# Reshaping an antibody interface with RepA

The starting design is an antibody Fv modelled against a largely helical, arginine-rich face of the Escherichia coli replication protein RepA.

Target: MDMRVLRLIKRSPMALDIYCWATYRVSYLKRGTIIPWLGLMEQMGSNYSDVRDFRRRFNDGLEKVQRAWPGLDATPTDKGLLIKPGAPQVPRRKKYRTEGY

Starting design: VH: EVQLQESGPSLVKPSQTLSLTCSVTGDSVTKRRWSWIRKFPGNKLEYMGYIDPSGDTYYHPSLKSRISITRDTSKNQHYLQLSSVTTEDTATYYCANYLNGYWGEGTLVTVSA VL: DIVLTQSPATLSVTPGDSVSLSCRASQSVLEDLHWYQQKSHESPRLLIKYADELESGIPSRFSGSGSGTDFTLSINSVETEDFGMYFCQQSNSDPLTFGGGTKLEIK

Co-folded model of the target and the binder:
């Protein structure tokens, strides 16, 4: 993991929470599933009172996590978070030459 | 590859509603956060707002009473409406995705008294 | 609203010079500060995400630094294609805001 990206996650409480939650959740995921937004708030132990505010912060946090963990196959949708089995949870940040675009 | 193209009128009269379309190719309009940004004469940029995959919208407070960002999944487009325009709304309007660096070419809209 | 103050407003340099552009936030934006270049008659181009992450395809002579309220974009050995406007933008707090820009021009 690139130390700059690790710093980004560590200083963002939401990104850190997503990273920890996803590491656990993906460890036993067998097929793609959509987790409704309210259910996701419960699974993460969120203190948000408004699901809209939760989604706002979640989307920003997820972007930061996926920079460090490109193999995390998670996509926000209107119904919830679509999460699939993916690459190993130890994400890597490749040099531009090896990762292409 | 994701590509964005703005379309709409280049001239709007004061008090009318400015309506712009962003056509998205190379990705689904429901999979990303999509934004509208405008550049005023004098090189000042304003982040007008965005729509997220859940359909939630987030607007600049100075525009909140006049702005609407919507989308149409069947056409793979998203839209800007800005009501009650004045000459101070004259700007180049861009659609973009949130932070991934895709921008449309921009379209100049002149509000002429 | 978080105000981003860019300085200087205009920077006149000769190709080959190294320069630093400043962006200061009215309150902490953590590392959620991004840099854009815009040349005449072009759309903005993302240079740097999250203070110091160089975007793919951007020359390595560009670099970013800073955290919290004080941020810097550095260009090592300016080239003729680098002249134009530079903007910082924060994504830490709603509304998202841009700085007023720095014009980099030939001396």
């Amino acid at each position: 993991m690139d130390m700059r990206v690790l710093r980004l996650i560590k200083r963002s409480p939401m990104a850190l929470d997503i990273y920890c939650w996803a590491t656990y959740r993906v460890s036993y995921l067998k097929r793609g599933t959509i987790i409704p937004w309210l259910g996701l708030m419960e699974q993460m132990g969120s203190n948000y009172s408004d699901v809209r505010d939760f989604r706002r912060r979640f989307n920003d946090g997820l972007e930061k996590v996926q920079r460090a963990w490109p193999g995390l196959d998670a996509t926000p949708t209107d119904k919830g978070l679509l999460i699939k089995p993916g690459a190993p949870q130890v994400p890597r940040r490749k040099k531009y030459r090896t990762e292409g675009y | 590859e994701v590509q964005l193209q703005e379309s709409g009128p280049s001239l709007v009269k004061p008090s009318q509603t400015l309506s712009l379309t962003c056509s998205v190719t190379g990705d689904s309009v429901t999979k990303r956060r999509w934004s509208w940004i405008r550049k005023f004469p004098g090189n000042k940029l304003e982040y007008m707002g965005y729509i997220d995959p859940s359909g939630d919208t987030y607007y600049h407070p100075s525009l909140k009473s006049r702005i609407s960002i919507t989308r149409d999944t069947s056409k793979n487009q998203h839209y800007l409406q800005l009501s009650s325009v004045t000459t101070e709304d004259t700007a180049t309007y861009y659609c973009a995705n949130y932070l991934n660096g895709y921008w449309g070419e921009g379209t100049l809209v002149t509000v002429s008294a | 609203d978080i105000v981003l103050t860019q300085s200087p407003a205009t920077l006149s340099v000769t190709p080959g010079d190294s320069v630093s552009l400043s962006c200061r936030a009215s309150q902490s934006v953590l590392e959620d500060l991004h840099w854009y270049q815009q040349k005449s008659h072009e759309s903005p181009r993302l240079l740097i995400k999250y203070a110091d992450e160089l975007e793919s395809g951007i020359p390595s002579r560009f670099s970013g630094s800073g955290s919290g309220t004080d941020f810097t974009l550095s260009i090592n050995s300016v080239e003729t294609e680098d002249f134009g406007m530079y903007f910082c933008q924060q994504s830490n707090s709603d509304p998202l805001t841009f700085g007023g820009g720095t014009k980099l021009e030939i001396k």

Numbering runs sequentially along each chain. Heavy-chain D56 forms a salt bridge with target R55, while light-chain E31, D32, D52, E53 and D94 pair with target R11, K64, R7, R67 and R56, respectively. Heavy-chain R33 meets the target's acidic D60 and E63. All structures and effects on binding are computed, not measured, and reflect a structure prediction model's judgment of the interface.

Each trial changes the incumbent, the best design so far.

## Trial 1: heavy-chain S54Y/D56E

What happens when two CDR-H2 side chains grow?

Prediction: S54Y/D56E is expected to hurt greatly. Heavy-chain S54 originally hydrogen-bonds to the target's T77 backbone, and D56 pairs with target R55. Larger residues may fit poorly here, but the variant cannot be placed reliably, so its contacts are unknown.

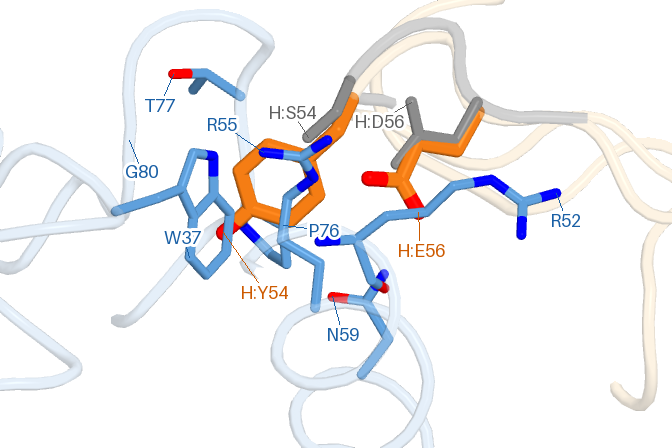
Heavy-chain S54Y/D56E overlaid on the incumbent's pose near target R55 and T77, with old side chains gray, new ones orange and target residues blue. These views use one predicted model apiece and draw its polar contacts as dashes; the text follows the consensus of the predictions, so the two can differ.

## Trial 2: heavy-chain T57D

What does a negative charge beside target R52 do?

Prediction: T57D is predicted to be neutral. Aspartate keeps the backbone hydrogen bond to target R52 and adds a salt bridge. However, heavy-chain S54 loses its bond to target T77, perhaps cancelling the gain.

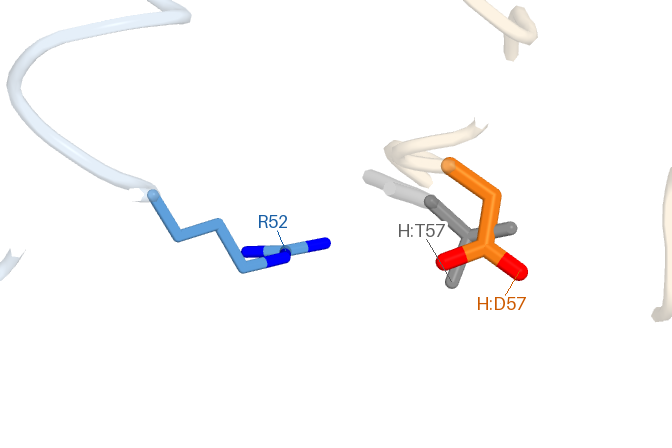
Heavy-chain T57D beside target R52.

## Trial 3: light-chain N92S

How does a smaller polar residue fare in CDR-L3?

Prediction: N92S is about level by the score. The backbone hydrogen bond to target R57 disappears, and serine only grazes target R56 and R57, suggesting that this bond contributes little.

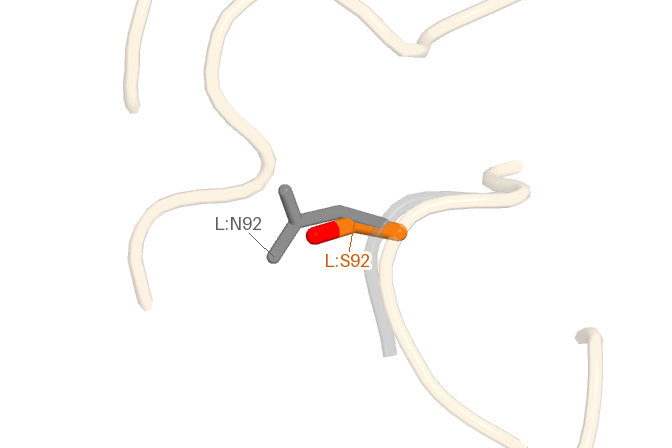
Light-chain N92S, with no target residue near enough to draw.

## Trial 4: light-chain E53M

What follows when methionine replaces a CDR-L2 acid?

Prediction: E53M is predicted to improve binding and enters the incumbent. A salt bridge with target R67 gives way to packing against target R4, V5, L8 and R67. Flexible, nonpolar methionine probably suits this patch of hydrophobic side chains and arginine stems.

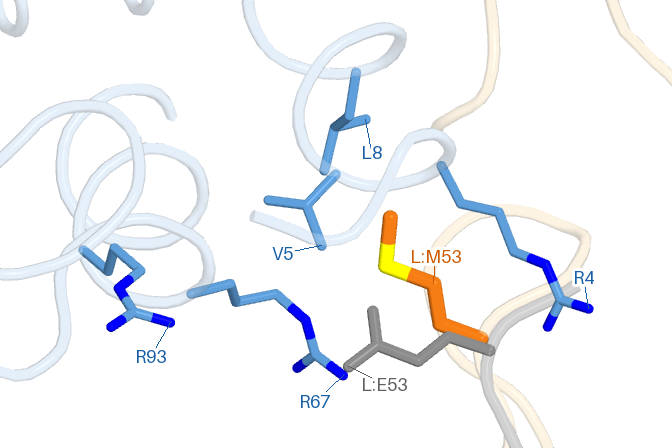
Light-chain E53M among target R4, V5, L8 and R67.

## Trial 5: heavy-chain R33G

What if this CDR-H1 side chain is removed?

Prediction: R33G is inferior by the score. Arginine lies against target N59 and pairs with target D60 and E63, whereas glycine holds no lasting contact. Those attractions apparently outweigh any repulsion from nearby target R56.

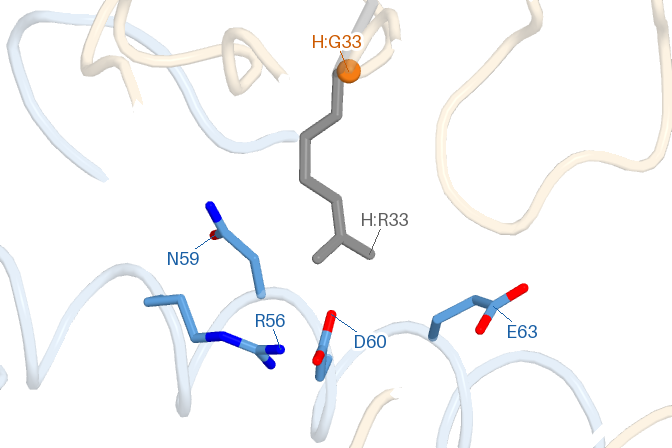
Heavy-chain R33G near target R56, N59, D60 and E63.

## Trial 6: heavy-chain P53M/L99A

How does a longer CDR-H2 residue combine with a shorter one in CDR-H3?

Prediction: P53M/L99A is expected to help, and both changes carry forward. Methionine keeps proline's packing on target P76 and T77 and also reaches target Y101. Leucine only brushes target E63, while alanine rests against target G100. Heavy-chain R32 and R33 also gain hydrogen bonds to the backbone of this target tail. Added packing may explain the gain, but neither change can be credited alone.

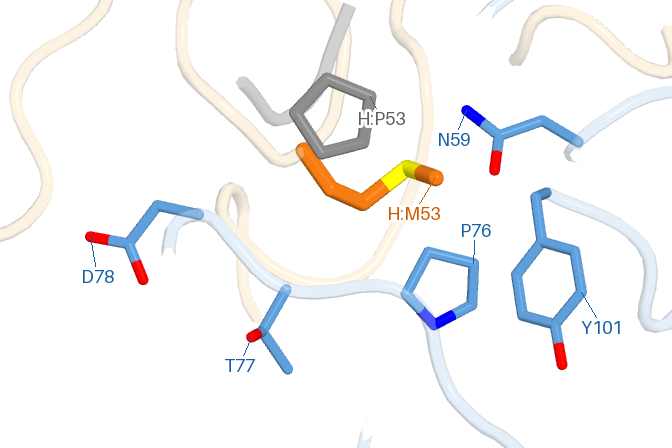
Heavy-chain P53M near target P76, T77 and Y101.

## Trial 7: light-chain E31D

Does the length of this CDR-L1 acid matter?

Prediction: E31D leaves expected binding about the same. The shorter aspartate retains the salt bridge to target R11 but not the packing. Heavy-chain R32, R33 and M53 lose their contacts with the target's tail, at no evident net cost.

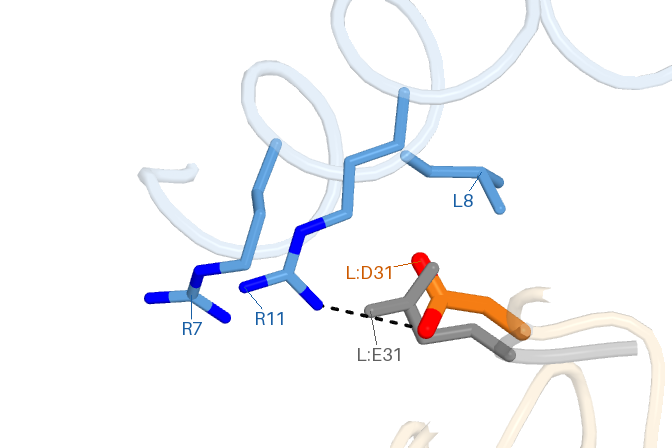
Light-chain E31D near target R7, L8 and R11.

## Trial 8: heavy-chain N100T / light-chain E55D

What comes of a conservative change in each chain?

Prediction: N100T/E55D is predicted to be neutral. Neither residue at heavy-chain position 100 steadily touches the target. Light-chain E55 pairs with target R67 in the incumbent, but aspartate does not, probably for lack of reach. The same three tail contacts disappear.

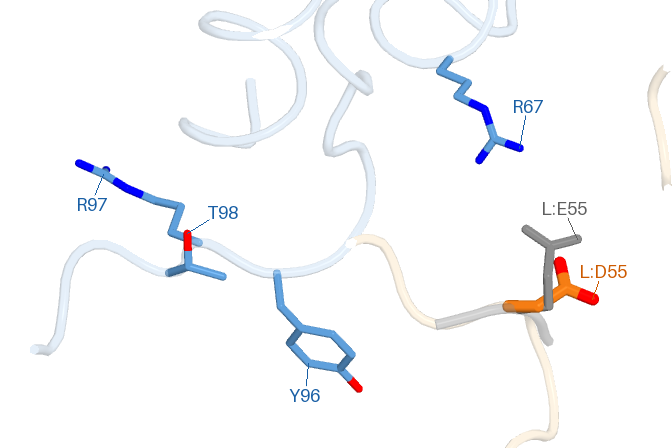
Light-chain E55D near target R67 and R97.

## Trial 9: light-chain K49Y

How does an aromatic ring fare at this framework position?

Prediction: By the model, K49Y is about as likely to bind as the incumbent. Tyrosine keeps lysine's packing on target R67, adds a hydrogen bond to it and touches target Y101. The heavy chain gains polar contacts with target E63 and N59 but loses three with the tail, possibly an even trade.

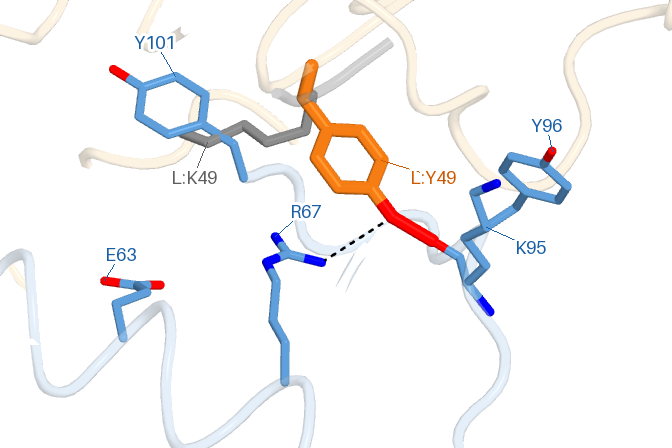
Light-chain K49Y near target E63, R67 and Y101.

## Trial 10: heavy-chain R32K / light-chain E55Y

What if one base replaces another while an acid turns aromatic?

Prediction: R32K/E55Y is predicted to impair binding. Lysine lies against the target's tail without arginine's hydrogen bond to target G100. Tyrosine exchanges the salt bridge with target R67 for contacts with target T98 and E99. Light-chain K49 now has its positive charge near target R67, so uncompensated repulsion may contribute.

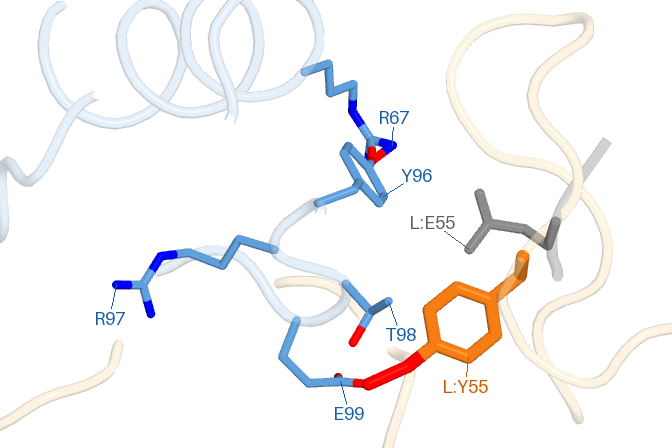
Light-chain E55Y near target R67, T98 and E99.

## Trial 11: heavy-chain K31L / light-chain Y50Q

What do leucine in CDR-H1 and glutamine in CDR-L2 do together?

Prediction: K31L/Y50Q is less likely to bind, by the model. Heavy-chain position 31 hardly meets the target either way. Light-chain Y50 packs against target L8, K64 and R67 and hydrogen-bonds to target E63, while glutamine keeps only the L8 contact. Losing the broad ring is a plausible cause, though it is not tested alone.

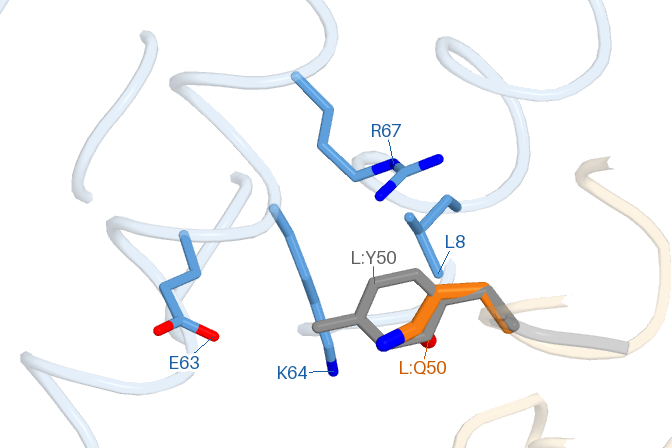
Light-chain Y50Q among target L8, E63, K64 and R67.

## Trial 12: heavy-chain R33H / light-chain D52E

How does histidine fare alongside a longer acid?

Prediction: R33H/D52E is predicted to be strongly deleterious. Glutamate preserves aspartate's contacts with target R4 and R7. Histidine, shorter than arginine and mostly uncharged, loses the salt bridge to target D60 and scarcely reaches target N59. This echoes R33G, although the larger drop cannot be assigned to one change.

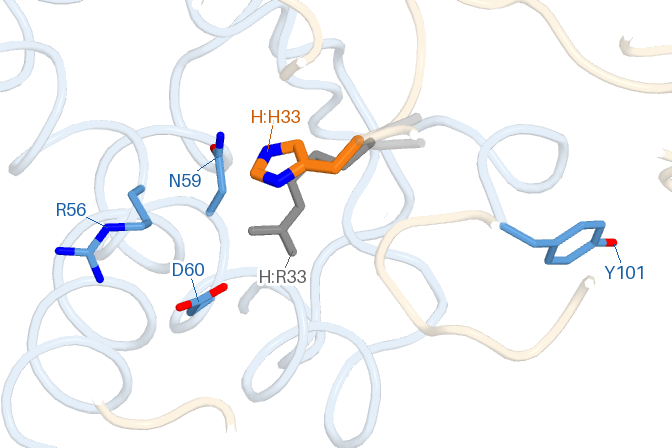
Heavy-chain R33H near target N59 and D60.

## Trial 13: heavy-chain S54D / light-chain E31N

What if one chain gains an acid and the other loses one?

Prediction: S54D/E31N is far inferior by the score. In the incumbent, heavy-chain S54 hydrogen-bonds to target R55 and T77, and light-chain E31 pairs with target R11. Aspartate might repel neighbouring target D78, and asparagine cannot form a salt bridge, but no dependable structure emerges to check either idea.

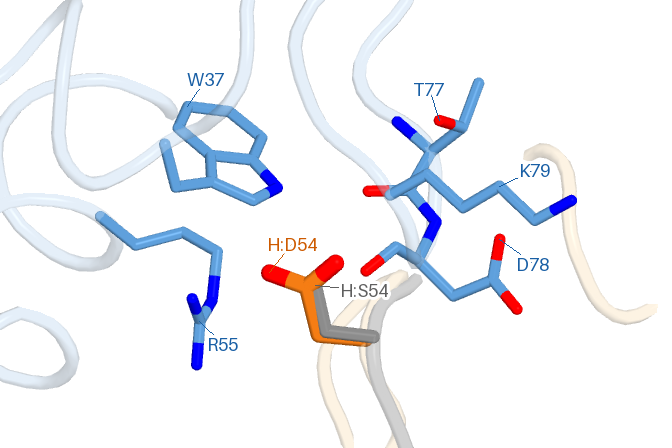
Heavy-chain S54D overlaid on the incumbent's pose near target R55, T77 and D78.

## Trial 14: heavy-chain D52V/G101D

What happens when CDR-H2 loses an aspartate and CDR-H3 gains one?

Prediction: D52V/G101D is expected to hurt severely. Valine gives up a salt bridge with target R55 and only skims target N59. Heavy-chain G101 has a backbone hydrogen bond to target R97, while its replacement finds no stable partner. Either loss could matter.

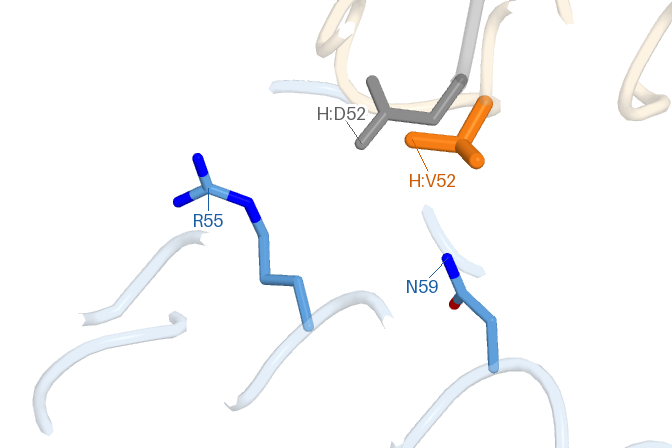
Heavy-chain D52V near target R55 and N59.

## Trial 15: light-chain E31D/K49Y

How do these two changes behave in combination?

Prediction: E31D/K49Y is superior by the score and becomes the incumbent, although each change alone is neutral. Aspartate still pairs with target R11, and tyrosine, like lysine, lies against target R67. The pose shifts, however: heavy-chain K31 gains a salt bridge to target D73, heavy-chain S54 packs against target T77, and light-chain Y50 gains a backbone hydrogen bond to target R11. Three tail contacts are lost. The benefit may come from this repositioning, since the local contacts explain little.

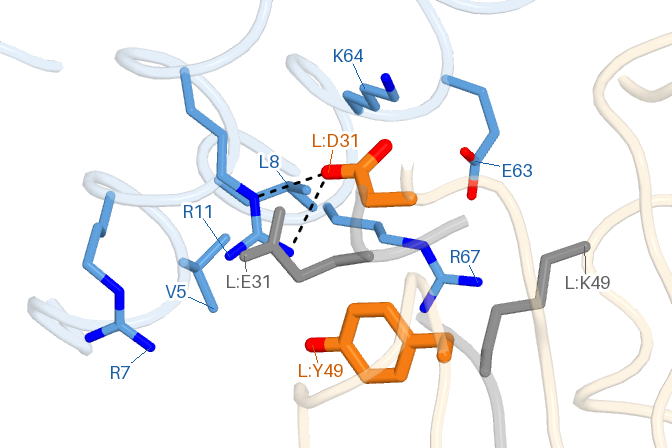
Light-chain E31D/K49Y near target R11, E63 and R67.

## The resulting design

The best design carries heavy-chain P53M/L99A and light-chain E31D/K49Y/E53M. It is far superior to the start by the score, and its interface is predicted with confidence.

Final design: VH: EVQLQESGPSLVKPSQTLSLTCSVTGDSVTKRRWSWIRKFPGNKLEYMGYIDMSGDTYYHPSLKSRISITRDTSKNQHYLQLSSVTTEDTATYYCANYANGYWGEGTLVTVSA VL: DIVLTQSPATLSVTPGDSVSLSCRASQSVLDDLHWYQQKSHESPRLLIYYADMLESGIPSRFSGSGSGTDFTLSINSVETEDFGMYFCQQSNSDPLTFGGGTKLEIK

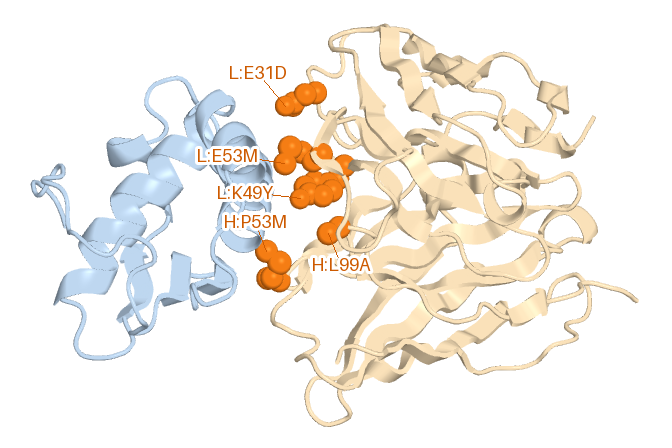
The whole final complex, with the target pale blue, the binder pale orange and side chains that differ from the start as orange spheres.

## What RepA wants from a binder

The predictions favor acids facing the target's basic residues: heavy-chain D56 at target R55, light-chain D31 and D52 at target R11, and light-chain D32, E55 and D94 at target K64, R67 and R56. Target D60 calls for the opposite charge, supplied by the long side chain of heavy-chain R33.

They also favor packing, with light-chain M53 against target R4 and L8, light-chain Y50 against target L8 and K64, and heavy-chain M53 against target N59 and P76. Small, polar heavy-chain S54 fits beside target R55 and T77. Light-chain D31 and Y49 are expected to help only together.

The clearest thing to avoid is removing heavy-chain R33. Paired changes also caution, less directly, against bulk or negative charge at heavy-chain position 54, and against replacing heavy-chain D52 or light-chain Y50. An extra salt bridge does not guarantee better predicted binding, and contacts with the target's tail appear dispensable.